Client: The target is the four-helix bundle copper-binding protein from Bacillus weihaiensis, and the binder is an 85-residue minibinder.
Target sequence: MYTKAYKEEWNVNHQQIQECIQACIEAMTASNACYSACLEEDHVKEMTECIKLDRECADICRVAITSMQTHSPFMMEICKLCADVCEACAKECDKHPHDHCRKCAEACYRCANLCRNMSA
Starting binder sequence: GLSKEEIRRFFRLIFREIDEAKHSSDSLEEASSFLNAIFRFLNSNRDALLAAVSPDDQDEVRDLLRLAYRRIYEYQVELEEEAAQ

Modelled complex:
């Protein structure tokens, strides 16, 4: 009796989760790339906060990916934290003109939006 | 492909829609729903948009997407804070 509605709901939830996983992968990748690139900047001390937040963002994205892949009962709380950390990373990256910072900020704002939707 | 002028006109319309969703909606829930719809539209069409412009213009498109994603997210946080008060 509920087979069609269940399959449609499962497909929508599956698509939403997979999209968020992909966004977290892209944010993690961009944050790790930004981390490495920041360490190579001539005025690396100006990049200290960006470097710290790139590390934090990449780490929480990795945890969020695992929580979604394993259907963790804490998935909503982890995604909420992930959205907060991605926003903080993106805001810091926006302060800097470098291409790696701009690309990281885009990936992290996109990820923050999708993680917020997962936690709602 | 899309010219620089077409890219900039498109995003001017997008930013106007984002601002109208935040400021002209009838309720906090309606504002949030419109903001999410705009985000879903941009997110679903990101790759097509990047493919439609010259390689030289892709960085500008990425910057405009970043700014749009940022504004949508910041408005959603504001709406959440307003709802909690």
């Amino acid at each position: 009796m509920y087979t069609k509605a269940y399959k449609e709901e499962w497909n929508v939830n599956h698509q939403q989760i997979q999209e968020c996983i992909q966004a977290c992968i892209e944010a993690m990748t961009a944050s790790n790339a930004c981390y490495s690139a920041c360490l190579e900047e001539d005025h690396v001390k100006e990049m200290t906060e960006c470097i710290k937040l790139d590390r934090e963002c990449a780490d929480i994205c990795r945890v969020a990916i695992t929580s979604m892949q394993t259907h963790s009962p804490f998935m909503m709380e982890i995604c909420k934290l992930c959205a907060d950390v991605c926003e903080a990373c993106a805001k810091e990256c926006d302060k800097h003109p470098h291409d790696h910072c701009r690309k990281c900020a885009e990936a992290c704002y996109r990820c923050a939006n999708l993680c917020r939707n997962m936690s709602a | 492909g899309l010219s620089k002028e077409e890219i900039r006109r498109f995003f001017r319309l997008i930013f106007r829609e984002i601002d109208e969703a935040k400021h002209s909606s009838d309720s906090l829930e309606e504002a949030s729903s419109f903001l999410n719809a705009i985000f879903r539209f941009l997110n679903s069409n990101r790759d097509a948009l990047l493919a439609a412009v010259s390689p030289d213009d892709q960085d500008e498109v990425r910057d405009l997407l970043r700014l749009a994603y940022r504004r949508i997210y910041e408005y959603q946080v504001e709406l959440e804070e307003e709802a909690a008060q």
Every structure and every binding outcome we discuss is computed by a model, not measured. The first step pairs two mutations in the binder's helix 4: aspartate 63 to serine and glutamate 80 to isoleucine. What happens?

Consultant: The pair is predicted to be deleterious, so the best design so far remains the starting one. Binder Asp63 makes a salt bridge with target Arg102, and binder Glu80 makes one with target Arg116. Ser63 has no lasting contact with the target, and Ile80 only grazes Arg116. The likely reason is charge: two acids facing two arginines are replaced by side chains that cannot pair with them.

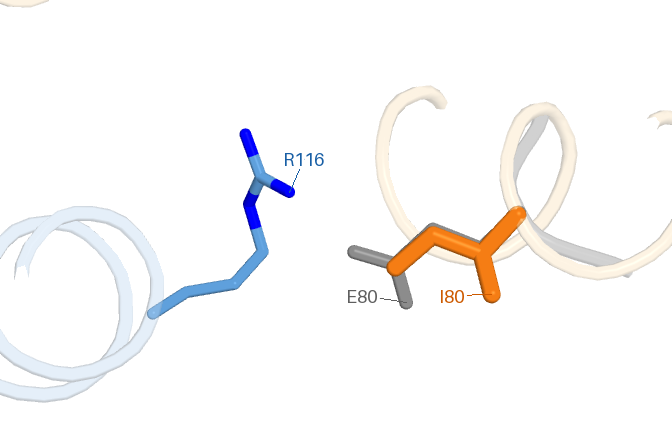
Glutamate 80 to isoleucine beside target Arg116, with the old side chain in gray, the new one in orange and the target in blue. Only one of the repeated predictions is pictured each time, with dashes for its possible hydrogen bonds; some don't hold up in repeat predictions, and the text doesn't count them.

Client: Next, from the same design, come asparagine 43 to leucine in helix 2 and arginine 66 to tryptophan in helix 4.

Consultant: Computed binding goes down sharply, and neither mutation is kept. Binder Asn43 starts with hydrogen bonds to target Glu19 and Arg110. Binder Arg66 has a salt bridge with target Asp94 and lies against Arg102, Ala105 and Glu106, although Arg102 is also a like charge nearby. For the double mutant, the model offers no placement reliable enough to read new contacts from. One plausible factor is that tryptophan, being uncharged, cannot replace arginine's pairing with Asp94, but the two mutations are not separated.

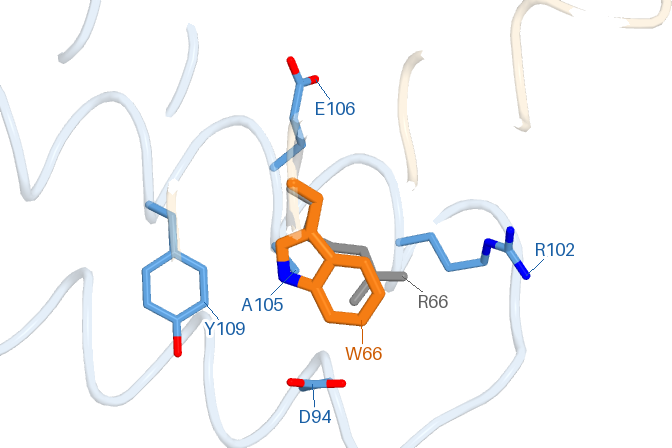
Arginine 66 to tryptophan, with target Asp94, Arg102, Ala105, Glu106 and Tyr109.

Client: The third step changes isoleucine 72 to histidine and glutamate 80 to glutamine, both in helix 4.

Consultant: This is predicted to be strongly deleterious, and the best design so far is unchanged. Binder Ile72 has only a marginal contact with target Asn113, whereas His72 hydrogen-bonds to it. Gln80 keeps a hydrogen bond to target Arg116 but gives up the salt bridge. Elsewhere, binder Arg46 gains contacts with target Glu26 and Arg110, while binder Phe39, Tyr73 and Gln76 each lose one. Losing the charge at 80 may contribute, but these contacts don't account for so large a drop.

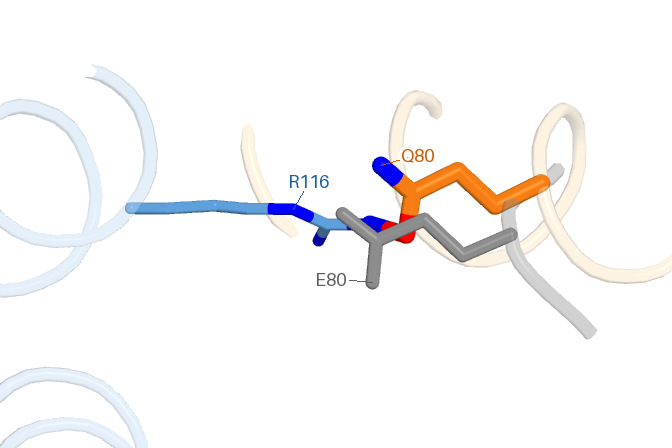
Glutamate 80 to glutamine, facing target Arg116.

Client: What if the same glutamate 80 to glutamine mutation is paired with tyrosine 73 to serine, also in helix 4?

Consultant: Computed binding again falls a long way, and the pair is dropped. Binder Tyr73 lies against five target residues: Ala83, Glu87, Ala112, Asn113 and Arg116. Ser73 hydrogen-bonds to Glu87 and Arg116 but has none of that packing, and Gln80 is left with only a slight contact with Arg116. Serine is probably too small to fill the space of a tyrosine, though the change at 80 may share the blame.

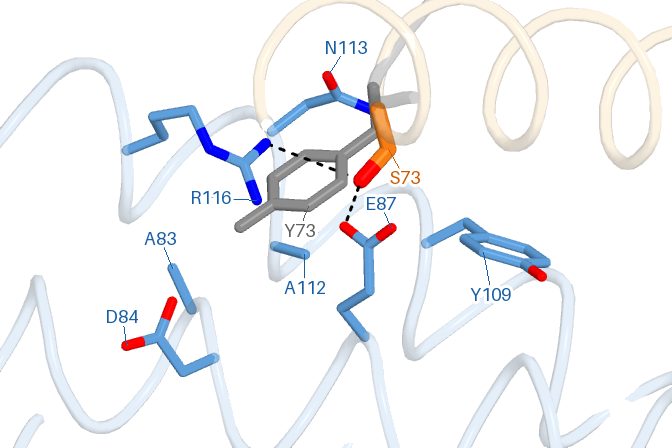
Tyrosine 73 to serine, among target Ala83, Asp84, Glu87, Tyr109, Ala112, Asn113 and Arg116.

Client: Step five makes four mutations: phenylalanine 39 to glutamine in helix 2, arginine 46 to asparagine in the loop, and arginine 66 to tyrosine and arginine 70 to tryptophan in helix 4.

Consultant: The set is predicted to be highly deleterious, and none of it is carried forward. In the best design so far, binder Phe39 rests on target Arg110, Asn113 and Leu114. Binder Arg46 pairs with target Glu106, while binder Arg66 and Arg70 both pair with target Asp94. The model finds no dependable pose for the variant, so its new contacts can't be described. Removing three positive charges that face target acids is a reasonable suspect, but no single mutation can be singled out.

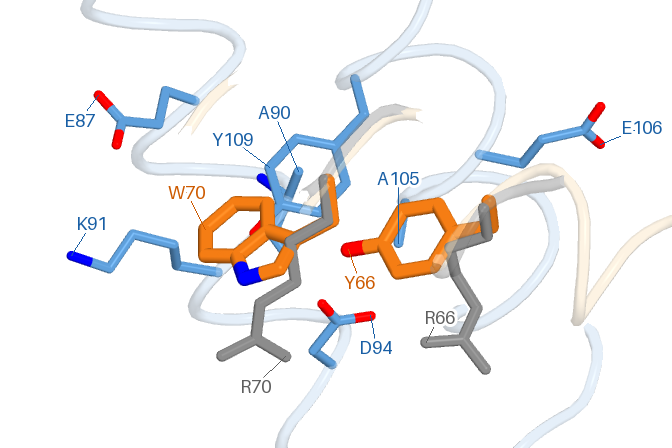
Arginine 66 to tyrosine and arginine 70 to tryptophan, laid onto the earlier design's pose, with target Glu87, Ala90, Lys91, Asp94, Ala105, Glu106 and Tyr109.

Client: Now arginine 40 to glutamate in helix 2, with arginine 70 to threonine and glutamate 74 to lysine in helix 4.

Consultant: Computed binding drops heavily, so the starting design still leads. Binder Arg40 has a salt bridge with target Glu19, and Glu40 puts a like charge there instead. Thr70 still touches target Tyr109 but loses the salt bridge with Asp94. Position 74 has only a faint contact with Tyr109 before and after, and binder Tyr73 loses its contact with target Ala83. The charge changes at 40 and 70 both look unfavorable, and the step can't say which matters more.

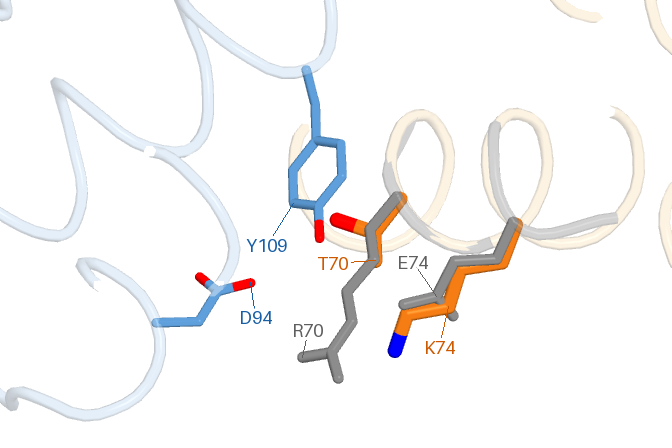
Arginine 70 to threonine and glutamate 74 to lysine, near target Asp94 and Tyr109.

Client: The seventh step takes serine 44 to arginine in helix 2 and valine 77 to lysine in helix 4.

Consultant: This pair is predicted to be beneficial, and both mutations enter the best design so far. Neither original side chain has a steady contact with the target. Arg44 forms a salt bridge with target Glu19, and Lys77 forms one with target Glu87, while binder Tyr73 loses its contact with target Ala83. The probable gain is two positive charges placed opposite two acids, though their shares are unknown.

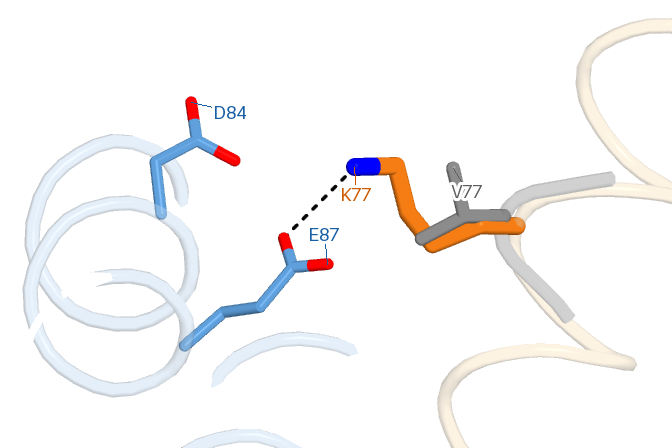
Valine 77 to lysine, with target Asp84 and Glu87.

Client: Building on that, we have leucine 13 to glutamate in helix 1, with arginine 70 to lysine and glutamate 74 to phenylalanine in helix 4.

Consultant: Computed binding goes up again, and all three mutations are carried forward. Lys70 keeps both the salt bridge with target Asp94 and the contact with Tyr109. Phe74 now lies against target Glu87, Lys91 and Tyr109, where glutamate hardly reaches. Glu13 adds only a marginal contact with target Tyr2. There are small gains at binder Ala37, Arg40 and Arg66, and binder Gln76 loses its hydrogen bond to target Arg116. The larger aromatic contact at 74 is a likely contributor, but the step doesn't isolate it.

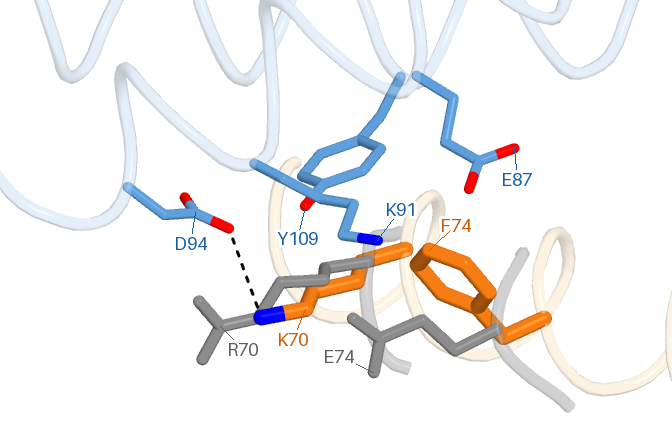
Arginine 70 to lysine and glutamate 74 to phenylalanine, with target Glu87, Lys91, Asp94 and Tyr109.

Client: What about glutamate 17 to glutamine in helix 1 and aspartate 59 to glutamate in helix 4?

Consultant: The pair is predicted to be neutral, and the best design so far stays as it is. Gln17 loses the contact that binder Glu17 has with target Tyr2, and binder Ala37 loses its contact with target Tyr6. Glu59, like Asp59, sits near the like-charged target Asp99. Keeping the same charge at 59 probably changes little, and the contacts lost around Tyr2 and Tyr6 seem to carry little weight.

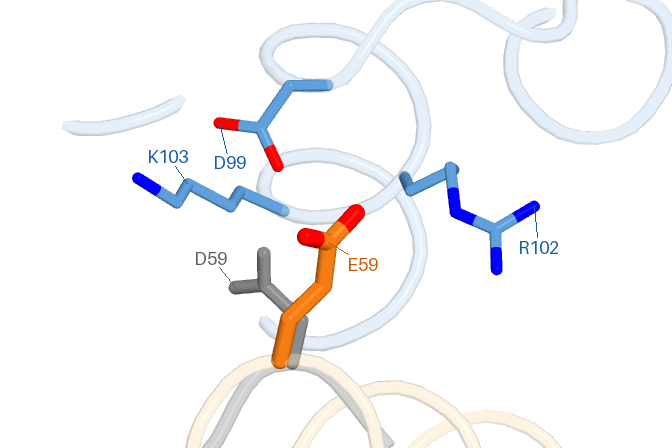
Aspartate 59 to glutamate, with target Asp99, Arg102 and Lys103.

Client: Step ten has glutamate 17 to valine in helix 1, plus phenylalanine 41 to aspartate and asparagine 43 to histidine in helix 2.

Consultant: Computed binding is about level, so none of the three is adopted. Val17 loses target Tyr2, and Asp41 loses the contact binder Phe41 makes with target Tyr6. His43 trades a hydrogen bond to target Arg110 for packing against Arg110 and Leu114. Binder Ala37 also loses Tyr6, and binder Arg40 its salt bridge with target Glu19. The new packing at 43 may offset some of these losses, but the contacts don't settle it.

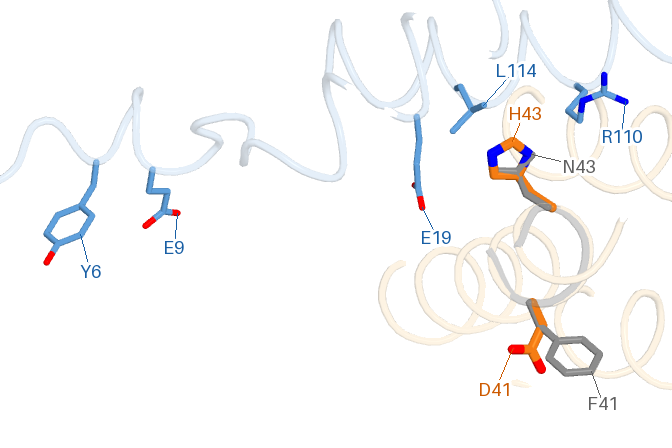
Asparagine 43 to histidine and phenylalanine 41 to aspartate, with target Tyr6, Glu9, Glu19, Arg110 and Leu114.

Client: Then four together: glutamate 17 to glutamine in helix 1, phenylalanine 39 to leucine and arginine 40 to methionine in helix 2, and phenylalanine 74 to glutamate in helix 4.

Consultant: This set is predicted to be neutral and is not carried forward. Leu39 keeps target Asn113 and Leu114 but loses Arg110. Met40 swaps contacts with target Gln16 and Glu19 for one with Leu114. Gln17 and Glu74 have no steady contact, and binder Ala37 and Arg66 each lose a tyrosine contact. Nonpolar contact at 40 may compensate for a lost charge pair, but four changes at once leave that open.

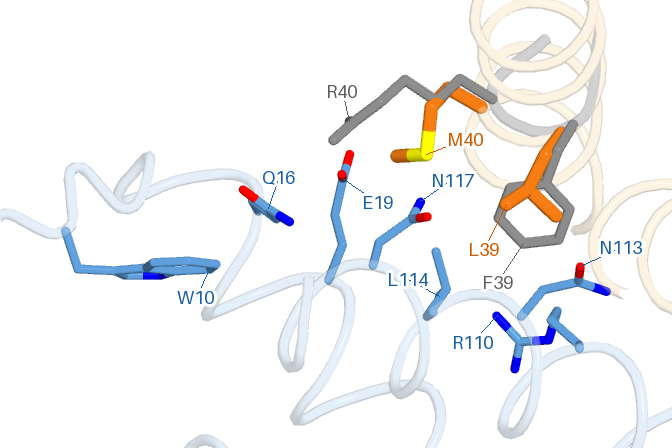
Arginine 40 to methionine and phenylalanine 39 to leucine, with target Trp10, Gln16, Glu19, Arg110, Asn113, Leu114 and Asn117.

Client: And arginine 46 to serine in the loop with arginine 62 to glutamate in helix 4?

Consultant: No real change is predicted, and the best design so far holds. Binder Arg46 pairs with target Glu106 but also sits near the like-charged Arg110; Ser46 has neither interaction. Binder Arg62 touches target Lys103 despite their matching charges, whereas Glu62 ends up near the like-charged Glu106. Binder Glu80 gains packing on target Arg116, while binder Ala37 and Arg44 each lose a contact. Favorable and unfavorable charge effects may roughly cancel.

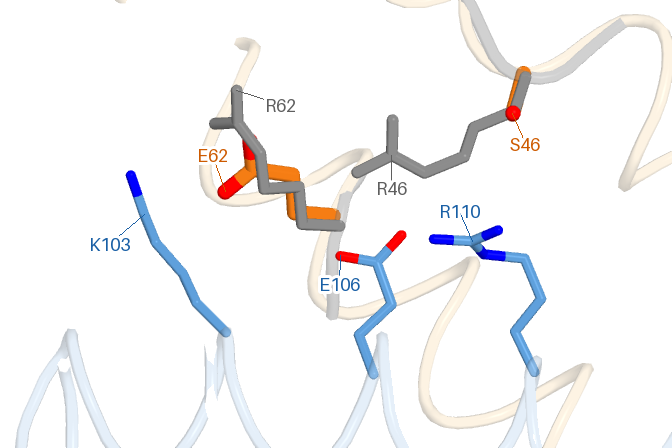
Arginine 62 to glutamate and arginine 46 to serine, with target Lys103, Glu106 and Arg110.

Client: Step thirteen returns to phenylalanine 39 to leucine and arginine 40 to methionine, now with asparagine 43 to valine, all in helix 2, and serine 54 to alanine in a loop.

Consultant: The combination is predicted to be beneficial, and all four mutations join the best design so far. Leu39 touches target Asn113, Met40 touches Leu114, and Val43 rests against Arg110 in place of a hydrogen bond. Position 54 has no steady contact either way, and binder Ala37 loses target Tyr6. Compact nonpolar side chains seem to suit this patch. The mutations at 39 and 40 also occur in the neutral step eleven, so their effect depends on what accompanies them.

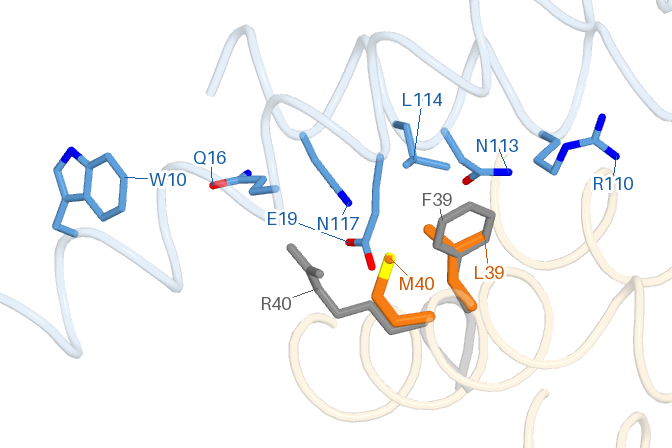
Phenylalanine 39 to leucine and arginine 40 to methionine, with target Trp10, Gln16, Glu19, Arg110, Asn113, Leu114 and Asn117.

Client: Next, serine 33 to alanine in helix 2 and glutamate 81 to arginine in helix 4.

Consultant: The pair is predicted to be neutral, and the best design so far is kept. None of the side chains, old or new, has a steady contact with the target. That fits the flat result, even with a reversed charge at 81.

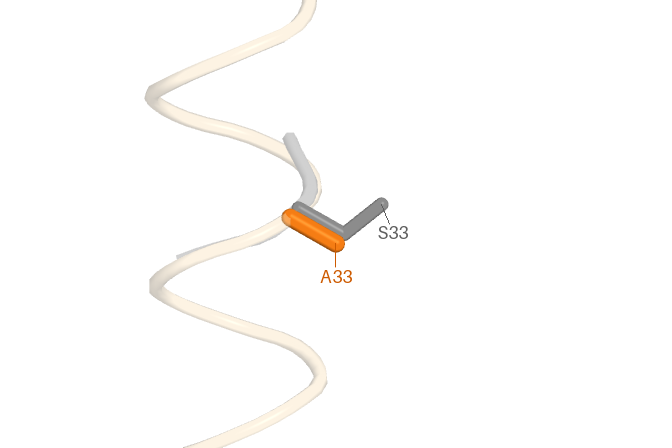
Serine 33 to alanine, with no target residue close enough to be drawn.

Client: What do tyrosine 69 to glutamine and tyrosine 73 to leucine do, both in helix 4?

Consultant: Computed binding goes down, and both are rejected. Gln69 gains hydrogen bonds to target Glu106 and still touches Tyr109 and Arg110. Leu73 keeps most of the packing and adds Tyr109, but loses binder Tyr73's hydrogen bond to target Glu87. Meanwhile, binder Phe74 loses all three of its contacts, and binder Lys77 comes near the like-charged target Lys91. Losing aromatic contact around 73 and 74 is a plausible cause, with the share of position 69 unresolved.

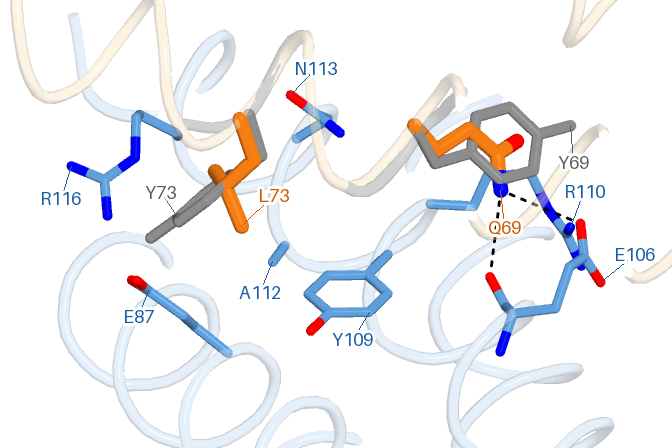
Tyrosine 73 to leucine and tyrosine 69 to glutamine, with target Glu87, Glu106, Tyr109, Arg110, Ala112, Asn113 and Arg116.

Client: And valine 43 to methionine in helix 2, with aspartate 59 to threonine and tyrosine 73 to phenylalanine in helix 4?

Consultant: This is predicted to be strongly deleterious, and the best design so far stands. Met43 keeps target Arg110 and adds Leu114, while Thr59 removes a like charge near target Asp99. Phe73 keeps the packing and gains a hydrogen bond from its backbone to target Asn113, but loses the one to Glu87. That lost polar contact may matter, yet the contacts don't explain so large a fall.

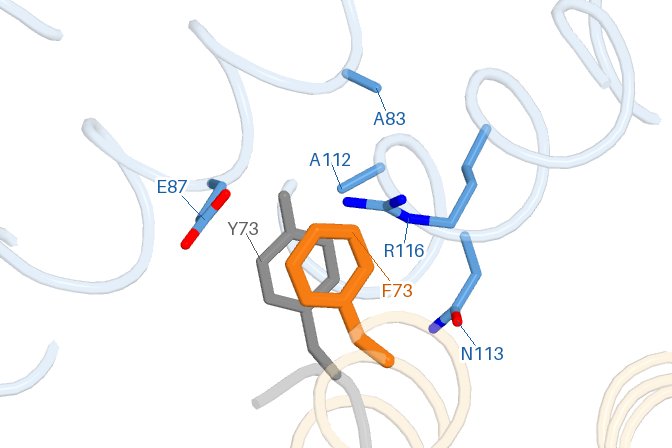
Tyrosine 73 to phenylalanine, with target Ala83, Glu87, Ala112, Asn113 and Arg116.

Client: Which design is the overall best?

Consultant: The one from step thirteen, which carries the mutations of steps seven, eight and thirteen. Its computed binding is far above that of the starting design.
Final binder sequence: GLSKEEIRRFFREIFREIDEAKHSSDSLEEASSFLNAILMFLVRNRDALLAAVAPDDQDEVRDLLRLAYKRIYFYQKELEEEAAQ

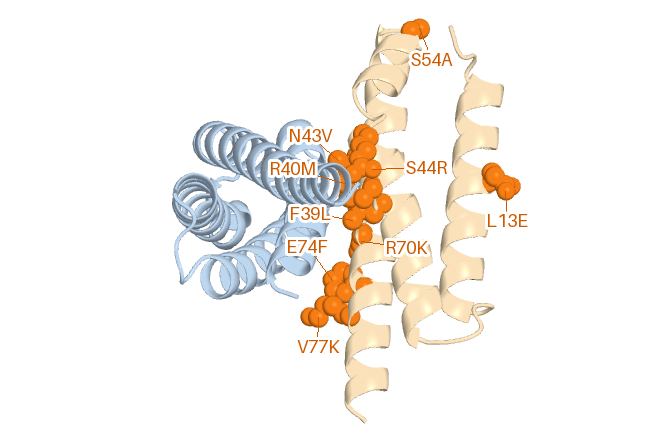
The whole final complex, with the target in pale blue, the binder in pale orange and the side chains that differ from the start as orange spheres.

Client: So what does this target want from a binder?

Consultant: The predictions favor a helix 4 that matches charges and keeps its aromatic contacts. Position 73 is best left as tyrosine: serine, leucine and phenylalanine all appear in steps that lose ground, though always with other mutations. Position 80 favors glutamate, facing target Arg116, since isoleucine and glutamine appear only in losing steps. Positions 66 and 70 favor a positive charge near target Asp94. Arginine is the safe choice at 66, and lysine serves at 70. Lysine at 77, opposite target Glu87, and phenylalanine at 74 both arrive in improving steps, although glutamate at 74 also appears in a neutral one.

On helix 2, arginine at 44 suits target Glu19. Leucine at 39, methionine at 40 and valine at 43 work as a group beside target Arg110, Asn113 and Leu114, but their separate values are unknown. Glutamate at 40 looks risky so close to Glu19. Positions 17, 46 and 62 appear more tolerant, as changes there occur in neutral steps.

What to avoid, on these predictions, is placing like charges together, trading the charged residues at 66, 70 or 80 for uncharged ones, or shrinking Tyr73. A new hydrogen bond is no guarantee either: several losing steps gain one.